Interviewer: What is the target?

Designer: A putative head-tail connector protein, or possibly one domain of it.

Interviewer: And the site on it?

Designer: A largely helical surface mixing hydrophobic and charged side chains. All structures and outcomes here are computed predictions, and none is a laboratory measurement.

Interviewer: The target sequence is: MTSEQKKALLVTVKNHLRVTWDEEDEDLISMIDRAIAYFKSVTGADLDFTVEGQARQLLLERCRYVYNRSTEEFENNFRHEIINLQFRVAIDERRERLGKT

The starting binder, a nanobody, is: QVQLVESGGGSVQAGGSLRLSCAASGNISSIKTLGWFRQAPGKEREGVAALVKLVDYTYYADSVKGRFTVSLDNAKNTVYLQMNSLKPEDTALYYCAAAKNGRILGILRPESYDYWGQGTQVTVSA

Folding the sequences together gives this model.
Amino acid sequence: MTSEQKKALLVTVKNHLRVTWDEEDEDLISMIDRAIAYFKSVTGADLDFTVEGQARQLLLERCRYVYNRSTEEFENNFRHEIINLQFRVAIDERRERLGKT
Amino acid sequence: QVQLVESGGGSVQAGGSLRLSCAASGNISSIKTLGWFRQAPGKEREGVAALVKLVDYTYYADSVKGRFTVSLDNAKNTVYLQMNSLKPEDTALYYCAAAKNGRILGILRPESYDYWGQGTQVTVSA
């Protein structure tokens, strides 16, 4: 992810959190980086968070739960969405392999 | 590092049941997927059942669906394989395996797994 993409994602995360101040920006960037790493661990894949979709929406919700000190509740509340993401990744990986002929 | 120790293997007549256990120790927080594999003499190691810890998703080889059940006891860090209606073709050395990610594609492929136990023998006589 480029520096410009990370800055754009930070703006999106701040809007989702209703954070209008800049003093937390370093901490929020670190939180975003950890959330990206979380979803790589969960799916086994590098996801594209720069486009609208399932992965981006889950990243925003993960960040909201972490920011509000409710991290342990994220998996309970989004269990179905997490498994749907895992299956989407598997489908996309299979299609990519079959398309290489 | 993760260590996996299987137990519960043995001999049983066809139609019988066995329950395998796999105790995990070490850096178990890194484990996202647990799997059971088996290898009969002269055959390649094959995936039998797997469980993705985070979402409690289970997947089974067609040859064991409806007969085998994988489950996890988080408090004991132990994964189980309940094997019912056993057949002579289930005879094999059974291995527990663990993976550091929750990837679904290839969940029954040995190449997807990072850590392996030594195996426990299951023998089903006609």

Numbering runs sequentially along each chain, not by an antibody scheme. The best design so far is the parent of each candidate and its point of comparison. The first candidate swaps K32->L, R103->K and L105->Q. What do those residues touch?

Designer: Binder K32 in CDR1 grazes target S41. In CDR3, R103 lies against target G44, hydrogen-bonds to its backbone and forms a salt bridge with E93, while L105 rests on target A90, E93 and R97. The candidate ranks far worse, with no reliable placement on the target. Lysine's shorter reach and glutamine's polarity could both contribute.

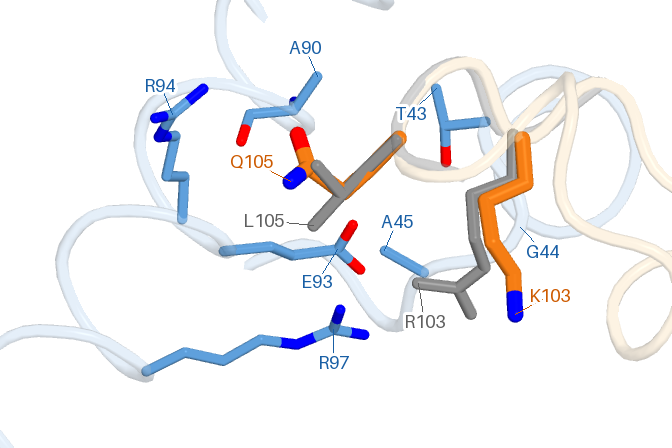
R103->K and L105->Q overlaid on the parent's pose near target G44, E93 and R97, with old side chains gray, new ones orange and target residues blue. Dashes in these pictures mark polar contacts in a single prediction; the text counts only contacts that most of the models share.

Interviewer: What about L54->I, Y57->F and G102->A?

Designer: In CDR2, L54 contacts target V42, E75 and I82 and makes a backbone hydrogen bond to R79. Y57 covers target I83 and F87. The backbone of G102, in CDR3, bonds to target S41's backbone and to Q86. The predicted loss is large, and the pose becomes uncertain. The swaps look mild, but such a close backbone approach may leave no room for alanine's methyl.

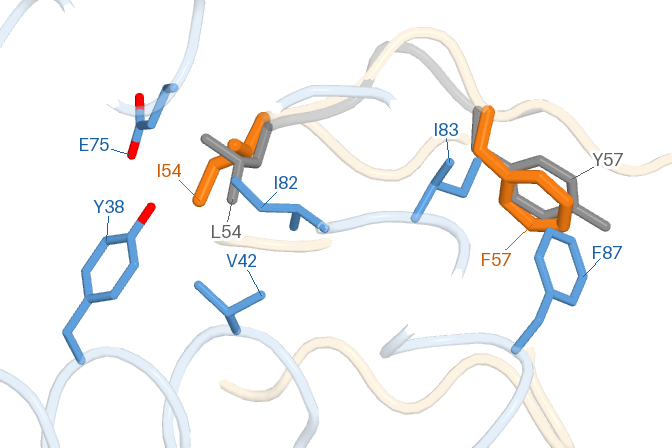
L54->I and Y57->F on the parent's pose, near target V42, I82, I83 and F87.

Interviewer: And N101->T alone?

Designer: Binder N101 sits against target G44. This candidate ranks better and becomes the parent. Threonine touches the same residue, so the contacts don't explain the gain.

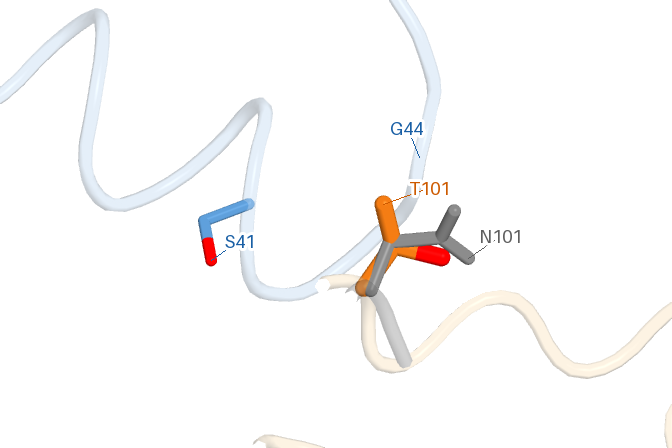
N101->T beside target S41 and G44.

Interviewer: How do L54->Y, G102->L and R103->M fare?

Designer: L54 meets target V42, E75 and R79. G102 bonds to the backbones of target S41 and V42 and to Q86, and R103 engages G44 and E93. Together the swaps rank far worse, leaving no trustworthy pose. Leucine may crowd the backbone pairing, and methionine cannot form a salt bridge.

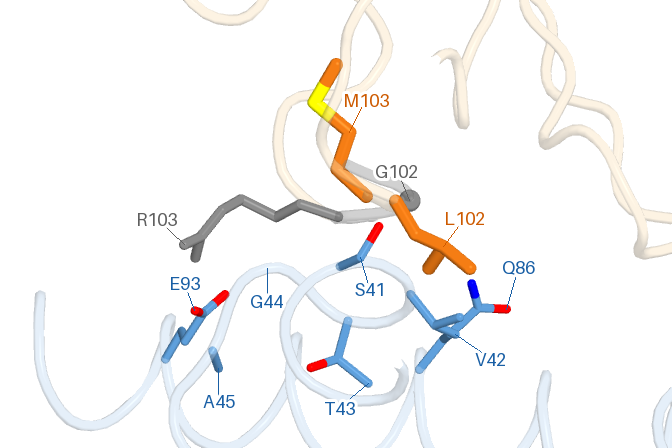
G102->L and R103->M on the parent's pose, near target S41, V42, G44 and E93.

Interviewer: Next come I28->T, K32->W and G106->D.

Designer: Binder I28 and G106 have no lasting target contact, and K32 only brushes target S41. The result is a predicted gain, and all three carry forward. W32 spreads over target Y38, S41, V42 and E75, D106 forms a salt bridge with target R97, and T28 stays free. Added packing and charge pairing plausibly outweigh the costs: L54 loses target V42, while R103 leaves G44 and sits near the like-charged R97.

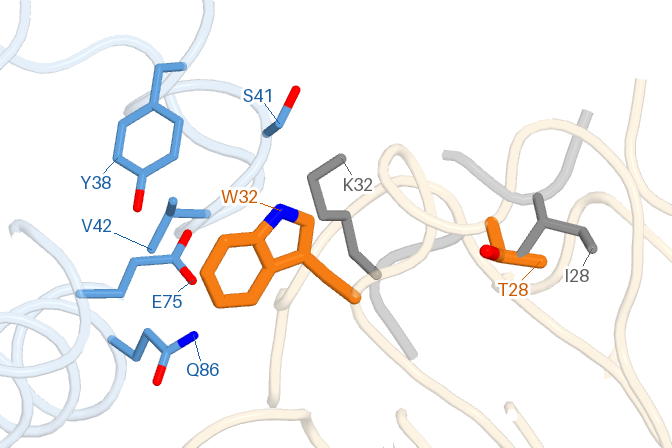
K32->W and I28->T, with target Y38, S41, V42 and E75.

Interviewer: What happens with L54->W and R109->E?

Designer: L54 now only skims target E75, R79, I82 and I83, and binder R109 has no stable contact. The pair ranks better and enters the parent. W54 packs against target E75 and makes a backbone hydrogen bond to R79, though W32 gives up E75. The larger ring may fill a loose spot. E109 makes no steady contact, but its charge reversal could matter too.

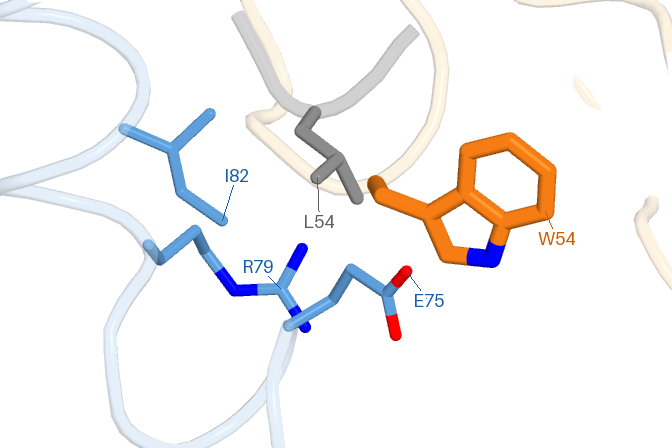
L54->W among target E75, R79 and I82.

Interviewer: And G102->T with I104->K?

Designer: G102 bonds to target S41, V42 and Q86, while I104 nestles against target Q86, F87 and A90. A large predicted loss follows, with no dependable pose. Threonine may obstruct the backbone bonds, and lysine brings charge to a mostly hydrophobic patch.

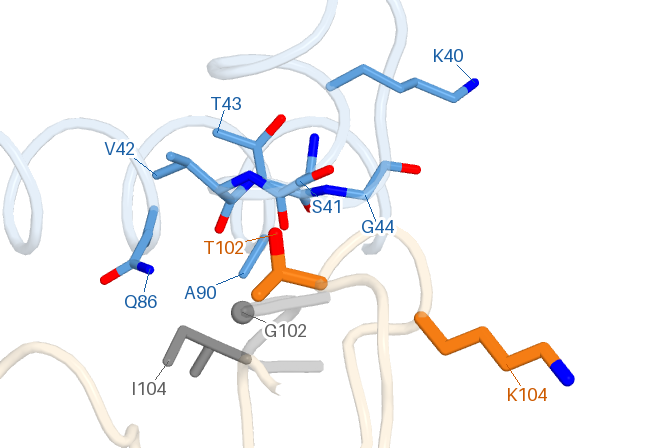
I104->K and G102->T on the parent's pose, near target S41, V42, Q86 and A90.

Interviewer: What of Y57->W, K100->T and E111->S?

Designer: Y57 lies on target I83 and F87, K100 grazes target S41, and binder E111 has no persistent partner on the target. This candidate ranks far worse and cannot be placed confidently. The contacts don't reveal which swap is responsible.

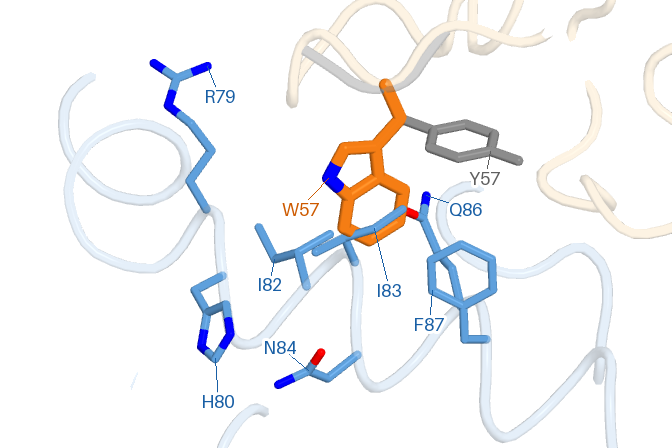
Y57->W on the parent's pose, near target I83, Q86 and F87.

Interviewer: And Y57->W by itself?

Designer: Starting from that same tyrosine on target I83 and F87, the ranking is about level, so the parent stays. Tryptophan keeps both contacts, although binder D56 loses its salt bridge with target R79. Either ring seems acceptable, which suggests the previous loss involves K100->T, E111->S or the combination.

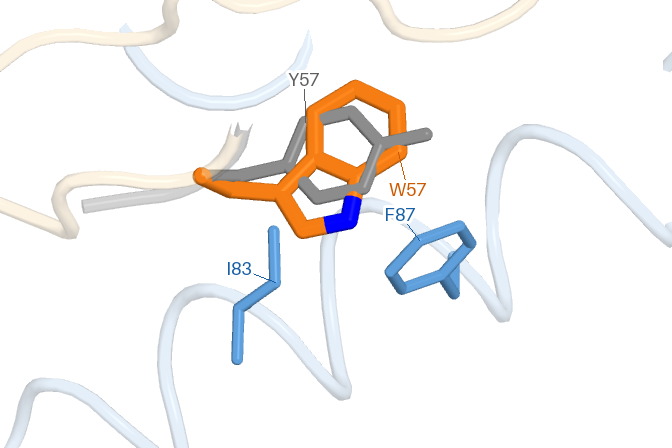
Y57->W beside target I83 and F87.

Interviewer: How about Y57->H, R103->W and L105->M?

Designer: Y57 covers target I83 and F87, R103 pairs with target E93 near R97, and L105 touches target A90, E93 and R94. The predicted loss is large, and no clear pose emerges. Losing the salt bridge is a plausible cause, as is putting a smaller, more polar ring on hydrophobic residues.

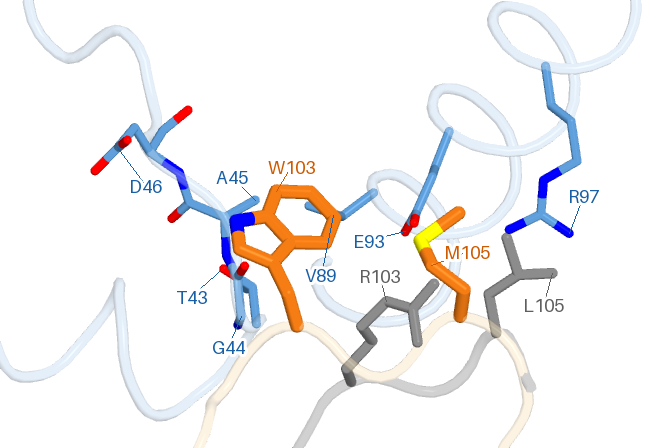
R103->W and L105->M on the parent's pose, near target G44, E93 and R97.

Interviewer: Then V55->T with I104->H?

Designer: V55 leans on target R79, I82 and I83, and I104 on target Q86, F87 and A90. These swaps rank far worse, with the binder's placement unresolved. Both add polarity where the parent offers hydrocarbon, which probably suits these patches poorly.

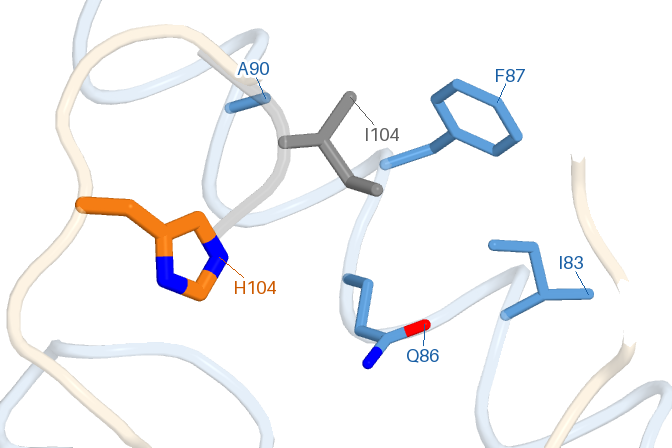
I104->H on the parent's pose, near target Q86, F87 and A90.

Interviewer: What do D56->P and L105->F do?

Designer: D56 has its salt bridge to target R79, and L105 lies along target A90, E93 and R94. Here the prediction is a large loss, without a convincing pose. Proline removes the charge and constrains the loop, while phenylalanine may be too bulky against the helix.

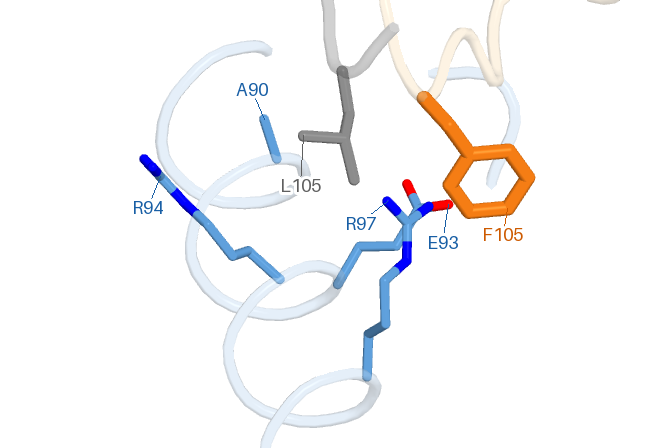
L105->F on the parent's pose, near target A90, E93, R94 and R97.

Interviewer: Take Y57->A, T101->K and I104->T.

Designer: Y57 contacts target I83 and F87, T101 meets target G44, and I104 touches target Q86, F87 and A90. The candidate ranks far worse and has no credible pose. Shrinking both side chains that cover target F87 likely strips away hydrophobic packing, though the lysine may contribute.

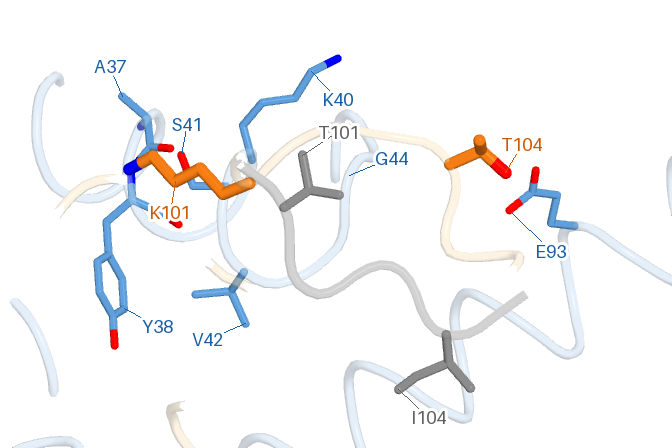
I104->T and T101->K on the parent's pose, with target S41, V42, G44 and E93.

Interviewer: And V55->P, D56->S and G102->R?

Designer: V55 sits on target R79, I82 and I83, D56 pairs with that R79, and G102 bonds to target S41, V42 and Q86. They bring a large predicted loss and leave the pose in doubt. CDR2 loses a salt bridge and may be distorted, while arginine could crowd the backbone contact in CDR3.

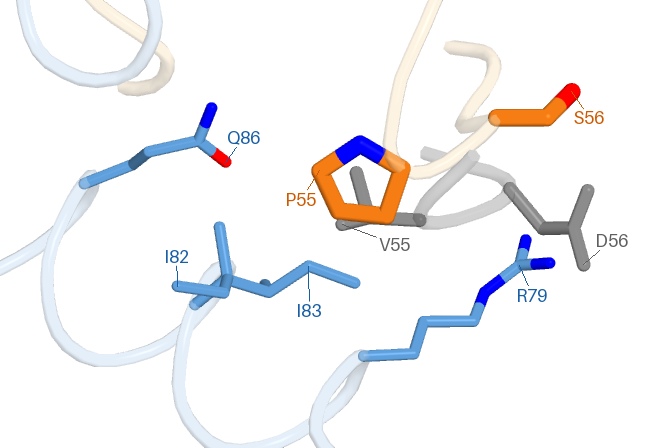
V55->P and D56->S, with target R79, I82 and I83.

Interviewer: What about D56->T, G102->N and I104->D?

Designer: D56 holds target R79, G102 bonds to target S41, V42 and Q86, and I104 rests on target Q86, F87 and A90. This set ranks far worse, with no settled pose. Burying aspartate is probably costly. Every replacement of G102 so far accompanies a large loss, though never as a lone swap.

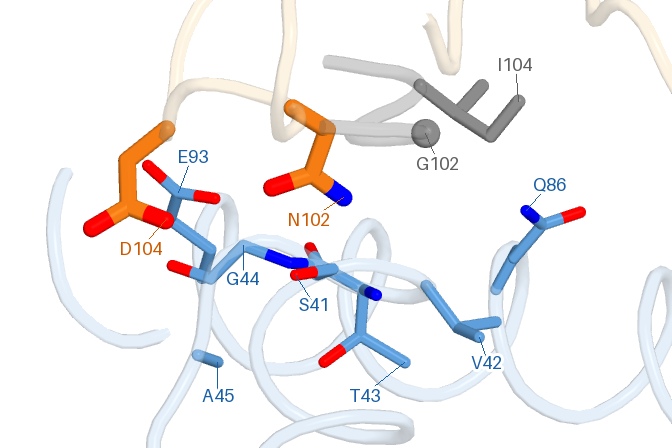
G102->N and I104->D on the parent's pose, near target S41, V42 and Q86.

Interviewer: How does V52->S do alongside Y57->W and K100->T?

Designer: Binder V52 brushes target Q86, Y57 covers target I83 and F87, and K100 skims target S41. It is a predicted gain, giving a new parent. S52 has no steady contact, W57 packs against F87, T100 still grazes S41, and L105 regains target R97. Those small shifts don't clearly explain the gain. Since Y57->W and K100->T also appear in the losing candidate with E111->S, either that swap is harmful or V52->S makes the pair workable.

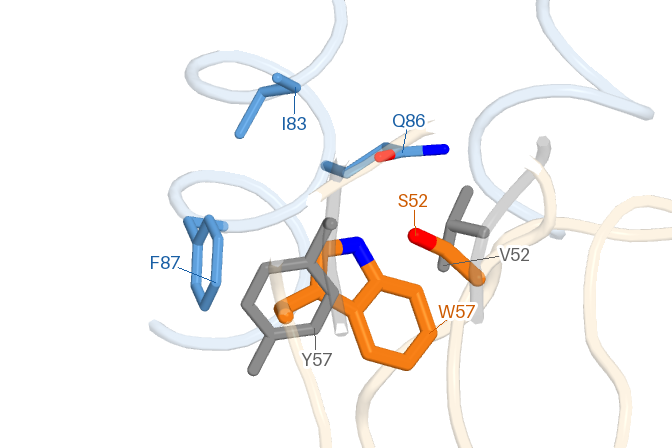
Y57->W and V52->S near target I83, Q86 and F87.

Interviewer: And V55->I, W57->L and T101->F?

Designer: V55 now touches target I83, W57 target F87, and T101 target G44. The candidate ranks far worse, and its placement is unreliable. All the new residues are hydrophobic, so shape may be the issue: position 57 loses its ring, while 55 and 101 gain bulk.

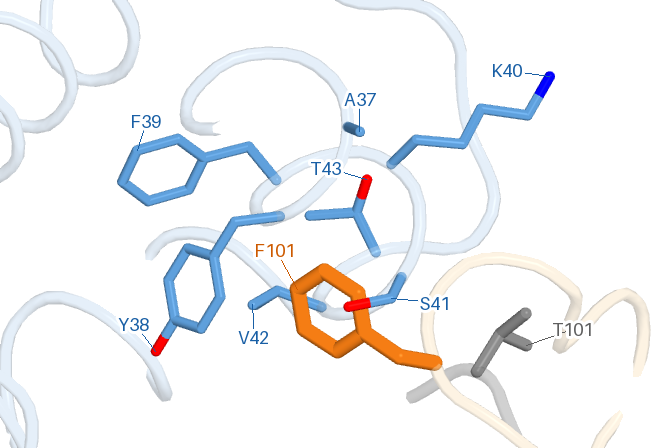
T101->F on the parent's pose, near target K40, S41 and V42.

Interviewer: What about D56->L with Y59->N?

Designer: D56 now only grazes target R79, and binder Y59 lightly touches target F87. The outcome is a large predicted loss. L56 packs against target I83, W32 picks up target I82, and N59 has no lasting contact. The extra packing doesn't explain the drop; perhaps the acid near R79 or the ring near F87 matters more than its light contact suggests.

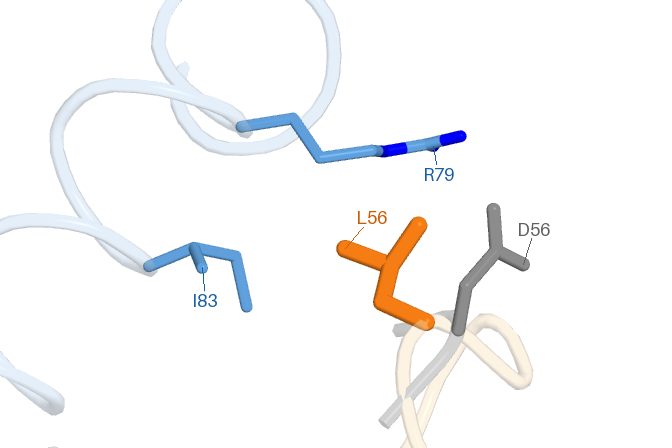
D56->L beside target R79 and I83.

Interviewer: Which design is best overall?

Designer: The current parent, carrying I28->T, K32->W, V52->S, L54->W, Y57->W, K100->T, N101->T, G106->D and R109->E. It ranks far better than the start, and its predicted interface is confident.

Its sequence is: QVQLVESGGGSVQAGGSLRLSCAASGNTSSIWTLGWFRQAPGKEREGVAALSKWVDWTYYADSVKGRFTVSLDNAKNTVYLQMNSLKPEDTALYYCAAATTGRILDILEPESYDYWGQGTQVTVSA

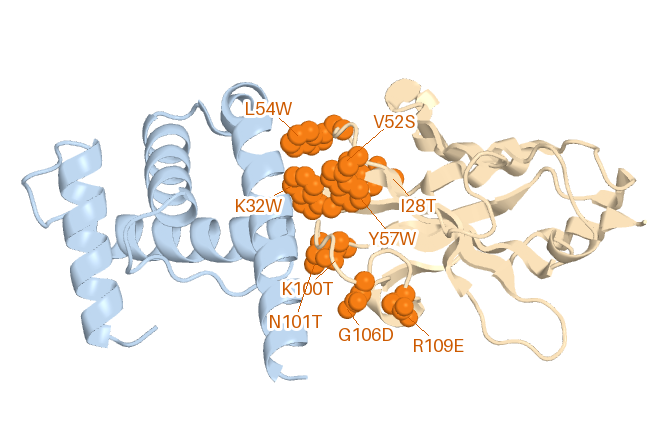
The whole final complex, with the target pale blue, the binder pale orange and side chains that differ from the start as orange spheres.

Interviewer: So what does this target want from a binder?

Designer: The predictions favor broad rings in CDR1 and CDR2: W32 on target S41 and V42, W54 on target E75, R79, I82 and I83, and tryptophan or tyrosine at 57 against target F87. Compact V55 covers target I83.

In CDR3, they favor threonine at 101 against target G44, and glycine at 102 pairing with the backbones of target S41 and V42. Aliphatic side chains follow, with I104 on target Q86, F87 and A90, and L105 along target E93, R94 and R97. Complementary charges flank them: binder R103 for target E93, and binder D106 for target R97.

They disfavor any side chain at 102, polar residues at 104, large ones at 101, and replacing V55, D56, R103 or L105. Those warnings all come from combined swaps, so each is an inference. Only N101->T shows a predicted gain on its own.